User: How can a nanobody grip a surface made largely of threonine-rich strands and short loops, where small nonpolar patches sit among hydroxyls, backbone groups and a few acidic side chains? The target is an SD repeat-containing cell surface protein from Klebsiella pneumoniae, possibly a single domain of it.

Target sequence: MTDVAGNTSGHSPDFVLTVDTTVAPVSDLQVTDDVAQHTGPLTSGGLTNDATPALSGTAEAESTVTIYDGSTVLGTAVADEDGHWRFTPDPLGEGEHRLSTTVTDVAGNTSGHSPDFVLTVDTTVRRSATCR

Starting nanobody: EVQLVESGGGLVQAGGSLRLFCAASGFTSDNYQLAWLRQAPGKRREWVAMINLRGRIQYADSVKDRFTISRDNAKNTVSLQMNSLKPEDTAIYFCAALYFDRDPGGLPKFHWGQGTQVTVSS

The two are predicted to dock like this:
């Protein structure tokens, strides 16, 4: 059996002991606005006034999902026995955020980053000025 | 390099209790989480308990209400109090760490120790 060098996402010889196993990245990330005026699923590239949107999706059961904003780790969640995971970040700052995830299984295999979900946070409360 | 050293395993009667300890060292930052995994003979390694950097705790359903994970951040140690032990809890228990290099956007790394044997007899 030939060792894999530079395998996908993992691409280094330090994975020799796990060369025959990969873990799928999250492919169904859902970001949900739970603030009353814009409740419901968000679309990547969208605007929200919710600084603490709920993140969810599926991953291999019992694996750890790591949540990133750009290069910053926001935190982790463990997928349940059905593969479901949920995570709510601490309040995100104003502006654009590029959310992504990795999945690490109990054998120590880690997926590549999921595709970015782009979210713009604008928490200013607008009070419409009356038109004159 | 990261080192994880487990202790406290042994033989215990069903219904009994045991406390495992893990000493962790060699991390280059404080950005890591510690967990317990276990592997029974002939079975896959499975997750048991986790406590993240911010103190959030999760348990496998099979051990919930019987096992308690705790962490001493000052000493970089984690323990697992195991109560009401059953023969099916017999396994090698591993302390594990998920940690992050300081590289921007880098993948997390996962490491576990040599394990400590827990044997529960009826």
């Amino acid at each position: 059996m030939t060792d894999v060098a530079g395998n996908t996402s993992g691409h280094s010889p330090d994975f020799v002991l796990t060369v025959d196993t990969t873990v799928a990245p999250v492919s169904d990330l859902q970001v949900t606005d739970d603030v009353a005026q814009h409740t419901g699923p968000l679309t990547s590239g969208g605007l929200t006034n919710d600084a603490t949107p709920a993140l969810s999706g599926t991953a291999e059961a019992e694996s750890t999902v790591t949540i990133y904003d750009g290069s910053t780790v926001l935190g982790t969640a463990v997928a349940d026995e059905d593969g479901h995971w949920r995570f709510t970040p601490d309040p995100l700052g104003e502006g654009e955020h590029r959310l992504s995830t990795t999945v690490t299984d109990v054998a120590g295999n880690t997926s590549g980053h999921s595709p970015d979900f782009v979210l713009t946070v604008d928490t200013t409360v607008r009070r419409s000025a009356t038109c004159r | 390099e990261v080192q994880l050293v487990e202790s406290g395993g042994g033989l215990v009667q069903a219904g009994g209790s045991l406390r495992l300890f893990c000493a962790a060292s060699g991390f280059t930052s404080d950005n890591y989480q510690l967990a317990w995994l276990r592997q029974a003979p002939g079975k896959r390694r499975e997750w048991v308990a986790m406590i993240n950097l911010r103190g959030r705790i999760q348990y496998a359903d099979s051990v919930k209400d019987r096992f308690t994970i705790s962490r001493d951040n000052a000493k970089n140690t984690v323990s697992l109090q195991m109560n009401s032990l059953k023969p099916e809890d017999t396994a090698i228990y591993f302390c594990a760490a998920l940690y992050f290099d300081r590289d921007p956007g880098g993948l997390p790394k996962f490491h576990w120790g040599q394990g400590t044997q827990v044997t529960v007899s009826s």

Expert: Threonine carries a methyl and a hydroxyl side by side, so a binder has to cover nonpolar surface without leaving polar groups short of partners. Every structure and outcome discussed here is computed, not measured. Residues are numbered sequentially along each chain, not by an antibody scheme. Each variant is compared with the running best, initially the starting nanobody.

User: Binder L98, in CDR3, only grazes target T64, T66, T76 and T104. What does L98D do?

Expert: Predicted affinity is lower, so leucine stays. The variant has no reliable pose, but a plausible cause is the cost of stripping water from a carboxylate among threonines, which offer no opposite charge.

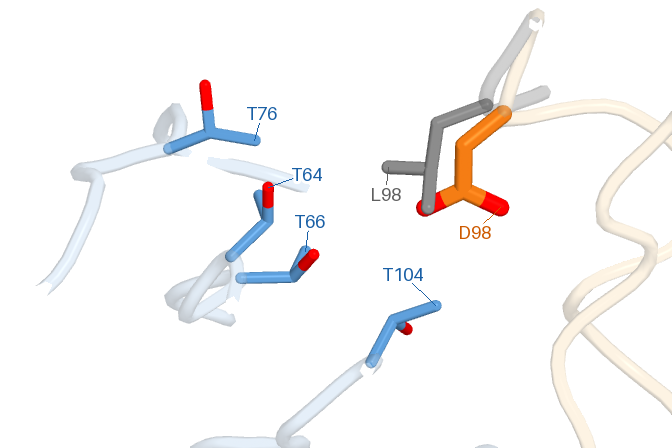
L98D is laid onto the earlier design's pose, with the old side chain gray, the new one orange, and target T64, T66, T76 and T104 blue. The close-ups each come from a single predicted structure, whose polar contacts are dashed; the description keeps to bonds found in a majority of the models.

User: Farther along CDR3, L107 rests against target T110. How does L107T fare?

Expert: The modelled interaction gets weaker, and the change is dropped. The nanobody cannot be placed with confidence, so no new contacts explain the result. Leucine's larger nonpolar surface may help hold this particular design in place.

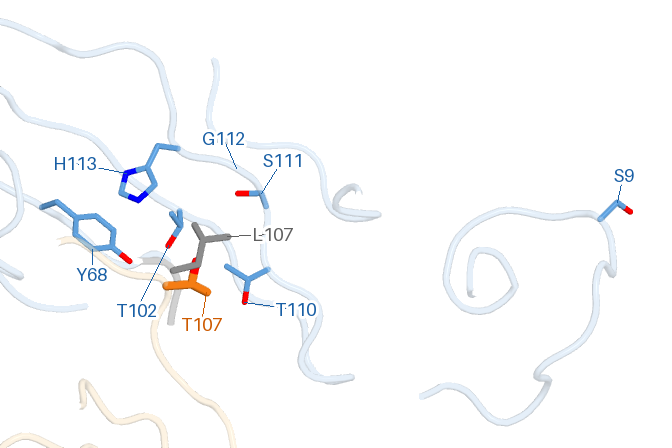
L107T is shown with target T110 and nearby Y68, T102 and H113.

User: What about L107A, at the same contact with target T110?

Expert: This variant is expected to be a weaker binder than the running best. Its binding geometry is uncertain, though alanine's lone methyl may be too short to reach the surface that leucine covers.

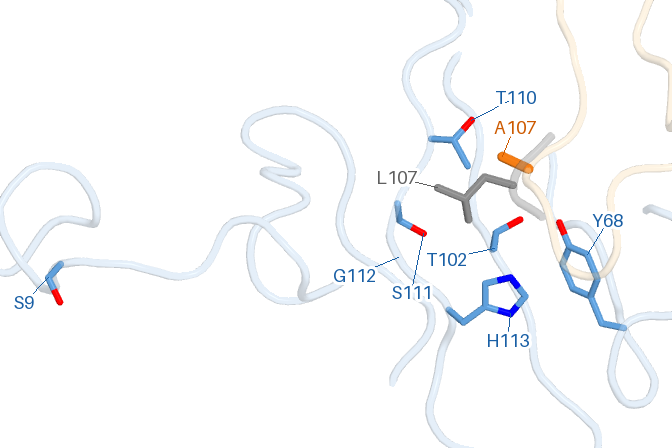
L107A appears beside target Y68, T102 and the stretch from T110 to H113.

User: And if L107H puts a ring where leucine meets target T110?

Expert: Predicted affinity falls, and L107 is retained. No dependable pose emerges. Histidine has bulk, but its flat, polar ring may be a poor substitute for an aliphatic side chain here.

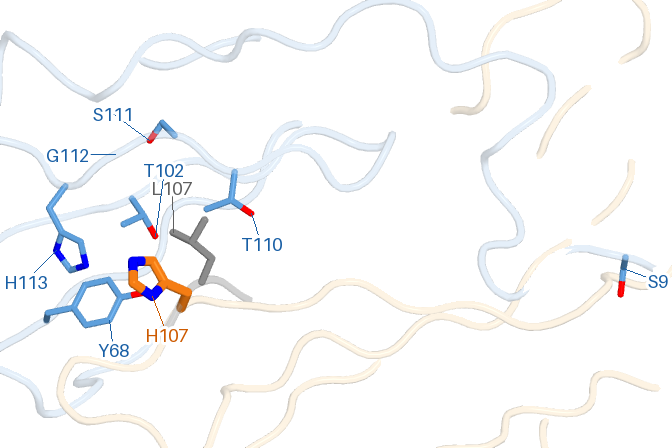
The close-up shows L107H with target residues including T110, S111, G112 and H113.

User: Binder P108 also lies against target T110. What happens with P108H?

Expert: The modelled interaction weakens, leaving the running best unchanged. There is no trustworthy pose to inspect. Proline restricts the backbone and presents a compact nonpolar ring, and histidine may suffer from giving up both properties.

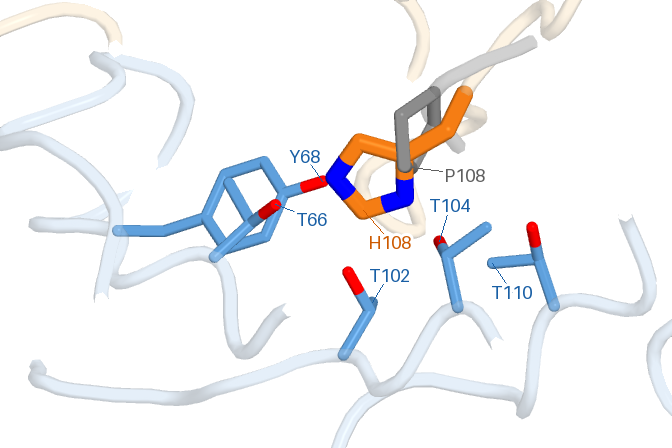
P108H is laid onto the earlier design's pose near target T66, Y68, T102, T104 and T110.

User: How does P108T compare, with threonine replacing the proline beside target T110?

Expert: It too is expected to be a weaker binder, so proline remains. Its placement is unresolved, but threonine is close to proline in size, which suggests that the ring's shape or backbone restraint matters.

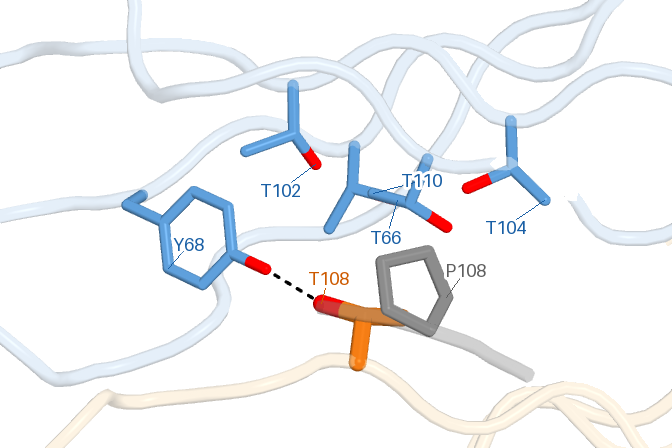
P108T is drawn with target T66, Y68, T102, T104 and T110.

User: Binder F110, in CDR3, contacts target T104 and G108. What is the result of F110E?

Expert: Predicted affinity is lower, and the change is not kept. The prediction settles on no convincing pose. Glutamate probably fits poorly because it brings a charge to a patch that the ring covered with nonpolar surface.

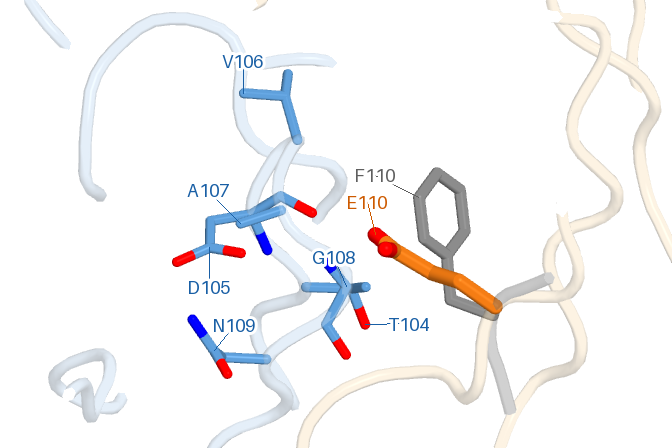
F110E is laid onto the earlier design's pose beside the target segment from T104 to N109.

User: What does F110L do to that contact with target T104 and G108?

Expert: The modelled interaction gets much stronger, and this variant becomes the running best. L110 still lies against target G108, though no longer against T104, and binder P108 gains contact with target Y68. Leucine keeps the nonpolar character that glutamate lacks while being smaller than phenylalanine, which may let the surrounding CDR3 loop settle more closely onto the target.

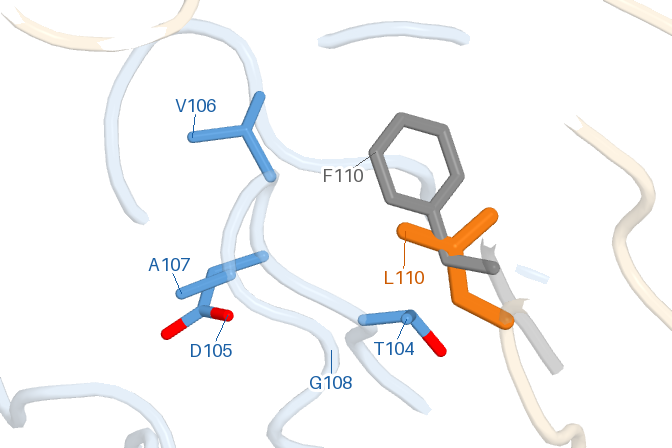
F110L is shown against target T104, D105, V106, A107 and G108.

User: With L110 in place, Q58 in the binder's CDR2 touches target V78 and hydrogen bonds to its backbone. What follows from Q58D?

Expert: Predicted affinity is far lower, so glutamine stays. D58 makes no persistent target contact. Binder R56 also loses its hydrogen bond to the backbone of target T88, and binder L98 loses contact with target T64. An unfavorable closeness between binder E46 and target E62 disappears, evidently without compensating. Aspartate is shorter and its side chain cannot donate a hydrogen bond, so losing this anchor may shift the wider interface.

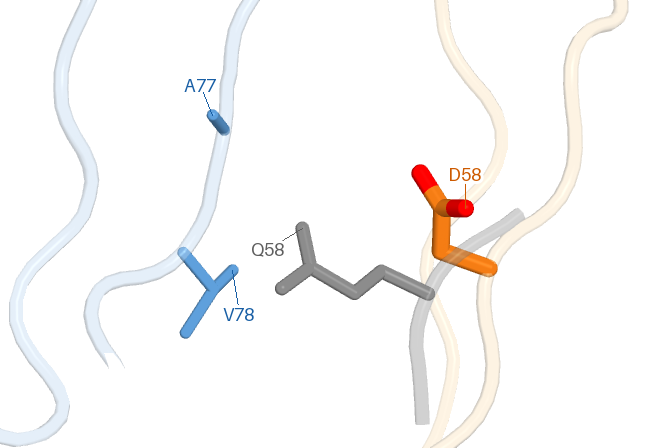
Q58D appears with target A77 and V78.

User: Q58N shortens the side chain that bonds to target V78 but keeps its amide. How does it do?

Expert: It is expected to be a weaker binder and is set aside. N58 still touches target V78, but the backbone hydrogen bond is gone. Together with the larger loss for aspartate, this suggests that both the neutral amide and glutamine's reach matter.

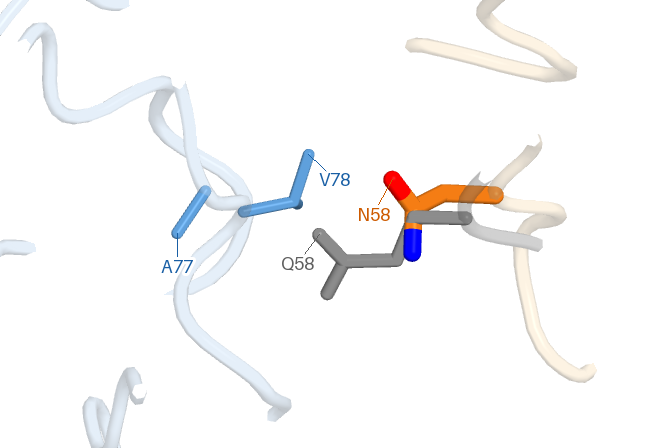
Q58N is drawn next to target A77 and V78.

User: Binder N52, also in CDR2, has no lasting contact with the target. What about N52D?

Expert: Predicted affinity is higher, and the running best now carries N52D along with F110L. D52 only brushes target T76. Elsewhere, binder R56 comes to rest on target F87 and gives up its hydrogen bond to the T88 backbone, while binder P108 loses its packing against target T110. The direct contact does not explain the gain; the new charge may act indirectly by repositioning nearby CDR2 side chains.

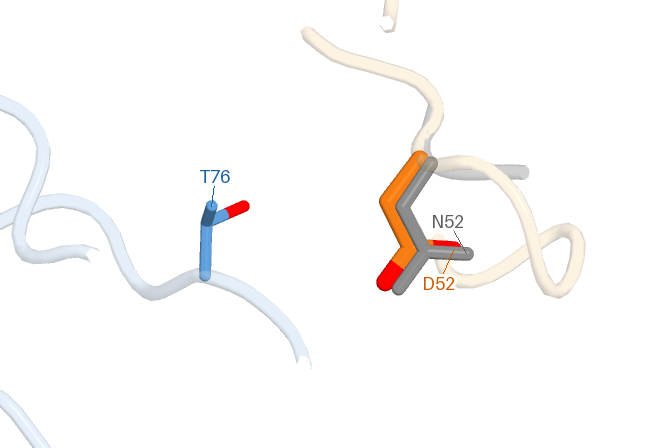
N52D is shown with target T76.

User: Binder R54 forms a salt bridge with target D90. What does R54Y do?

Expert: The modelled interaction is about as strong as before, so the running best keeps arginine. Y54 lies along target V73, L74 and G75 and hydrogen bonds to the V73 backbone, and binder L53 gains contact with target V73. These contacts may offset whatever the salt bridge contributes.

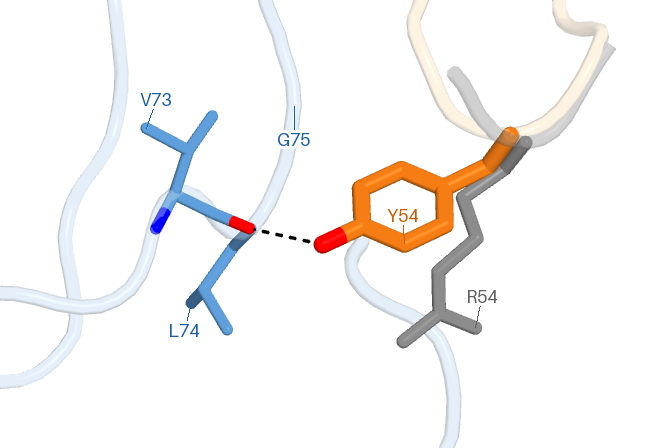
R54Y is shown with the old binder laid onto the new pose, beside target V73, L74 and G75.

User: In the running best, P108 sits against target T66, Y68 and T102, and its backbone hydrogen bonds to target T110. How does P108Y fare?

Expert: This variant is expected to be a much weaker binder and is not carried forward. No reliable pose is available. Tyrosine may crowd the site, but since histidine and threonine also fare poorly in the starting design, the likelier common cause is the loss of proline's compact, constrained ring.

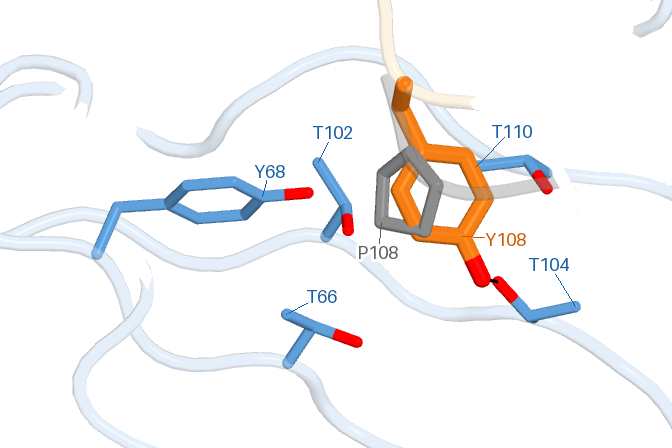
P108Y appears among target T66, Y68, T102, T104 and T110.

User: Binder L107 still contacts target T110. What does L107T do with F110L and N52D present?

Expert: Predicted affinity is essentially unchanged, and leucine stays. T107 maintains the contact with target T110. The same change is unfavorable in the starting design, so its effect depends on the background. Perhaps a better seated CDR3 relies less on this side chain.

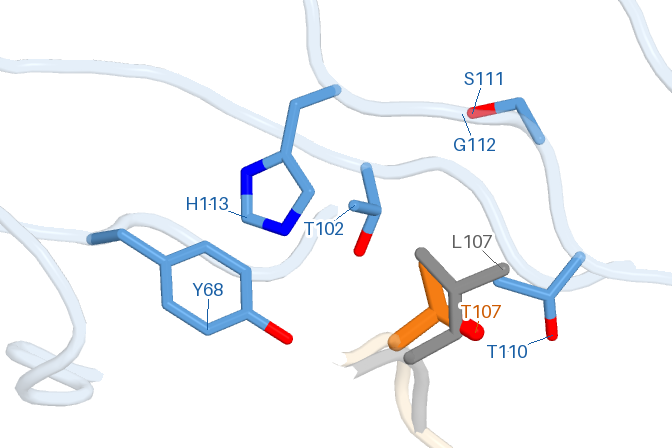
L107T is drawn with target Y68, T102, T110, S111, G112 and H113.

User: Binder L98 now nestles against target T64 and T104. What happens with L98Q?

Expert: The modelled interaction gets much weaker, and the change is dropped. Q98 hydrogen bonds to target T104. Binder L37 gains contact with target V106, binder Q58 bonds to the target T76 backbone, and binder P108 regains packing on target T110. However, P108 leaves target Y68 and T102, and binder L110 leaves target V106. The new hydrogen bonds apparently cannot repay the disturbed CDR3 packing. As with aspartate, a polar side chain seems ill suited to this spot.

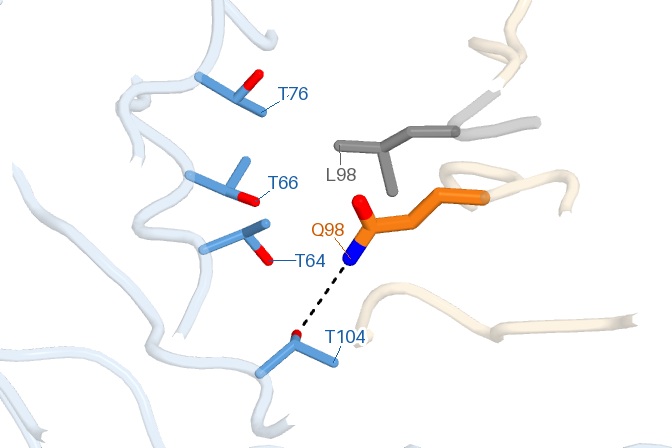
L98Q is shown with target T64, T66, T76 and T104.

User: What if R54S replaces the binder arginine that pairs with target D90?

Expert: Predicted affinity holds about level, so the running best stands. S54 makes only glancing contact with target L74 and D90, while binder P108 regains packing against target T110. Since serine does about as well as arginine or tyrosine, this salt bridge probably contributes little overall.

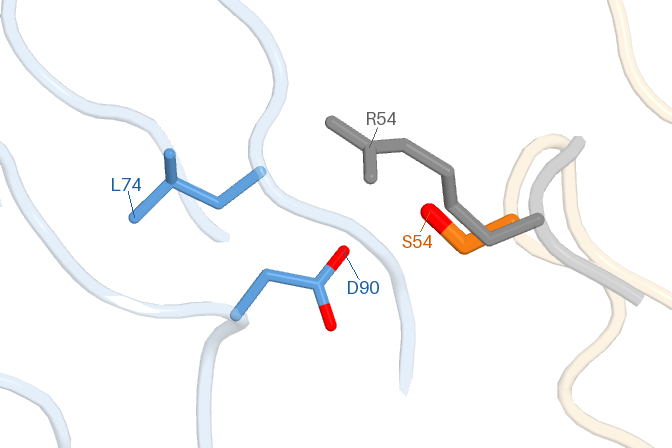
R54S appears beside target L74 and D90.

User: Which design is best overall?

Expert: The nanobody with F110L and N52D is expected to be a much stronger binder than the start, and its interface is predicted with confidence.

Final sequence: EVQLVESGGGLVQAGGSLRLFCAASGFTSDNYQLAWLRQAPGKRREWVAMIDLRGRIQYADSVKDRFTISRDNAKNTVSLQMNSLKPEDTAIYFCAALYFDRDPGGLPKLHWGQGTQVTVSS

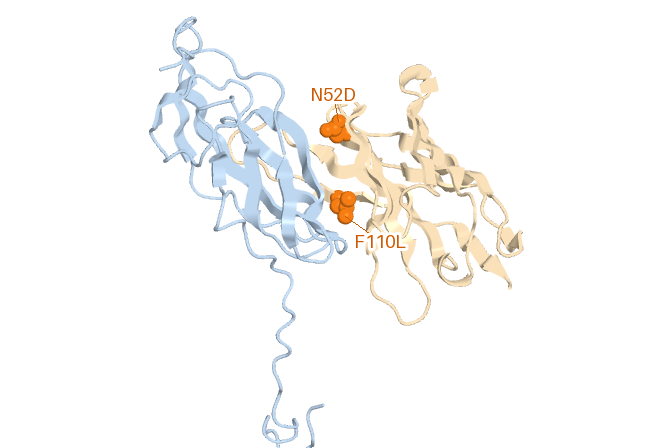
The whole final complex shows the target in pale blue and the binder in pale orange, with the side chains changed by N52D and F110L as orange spheres.

User: What does this target want from a binder?

Expert: The predictions favor compact nonpolar side chains in CDR3 over the threonine-rich face and its adjoining loop. That means leucine at binder position 98 against target T64 and T104, proline at 108 against target T66, Y68 and T102, and leucine at 110 against target V106 and G108. In CDR2 they favor glutamine at 58, long enough to bond to the target V78 backbone, and aspartate at 52, whose benefit seems indirect.

Other modelled contacts include binder F100 with target T66, V73 and T76, binder Q33 with target T76, and binder R56 with target F87 and D90. The framework joins in too, with binder R44, R45, W47 and W112 meeting target E60, V106, E62 and A107, respectively. No variant tests these positions, or the like-charge pairing of binder E46 with target E62.

Binder position 54 accepts arginine, tyrosine or serine. Leucine is the safest choice at 107, although threonine serves in the improved design. The predictions argue against charged or polar residues at binder position 98, glutamate or the bulkier phenylalanine at 110, a shorter side chain at 58, and replacing the proline at 108.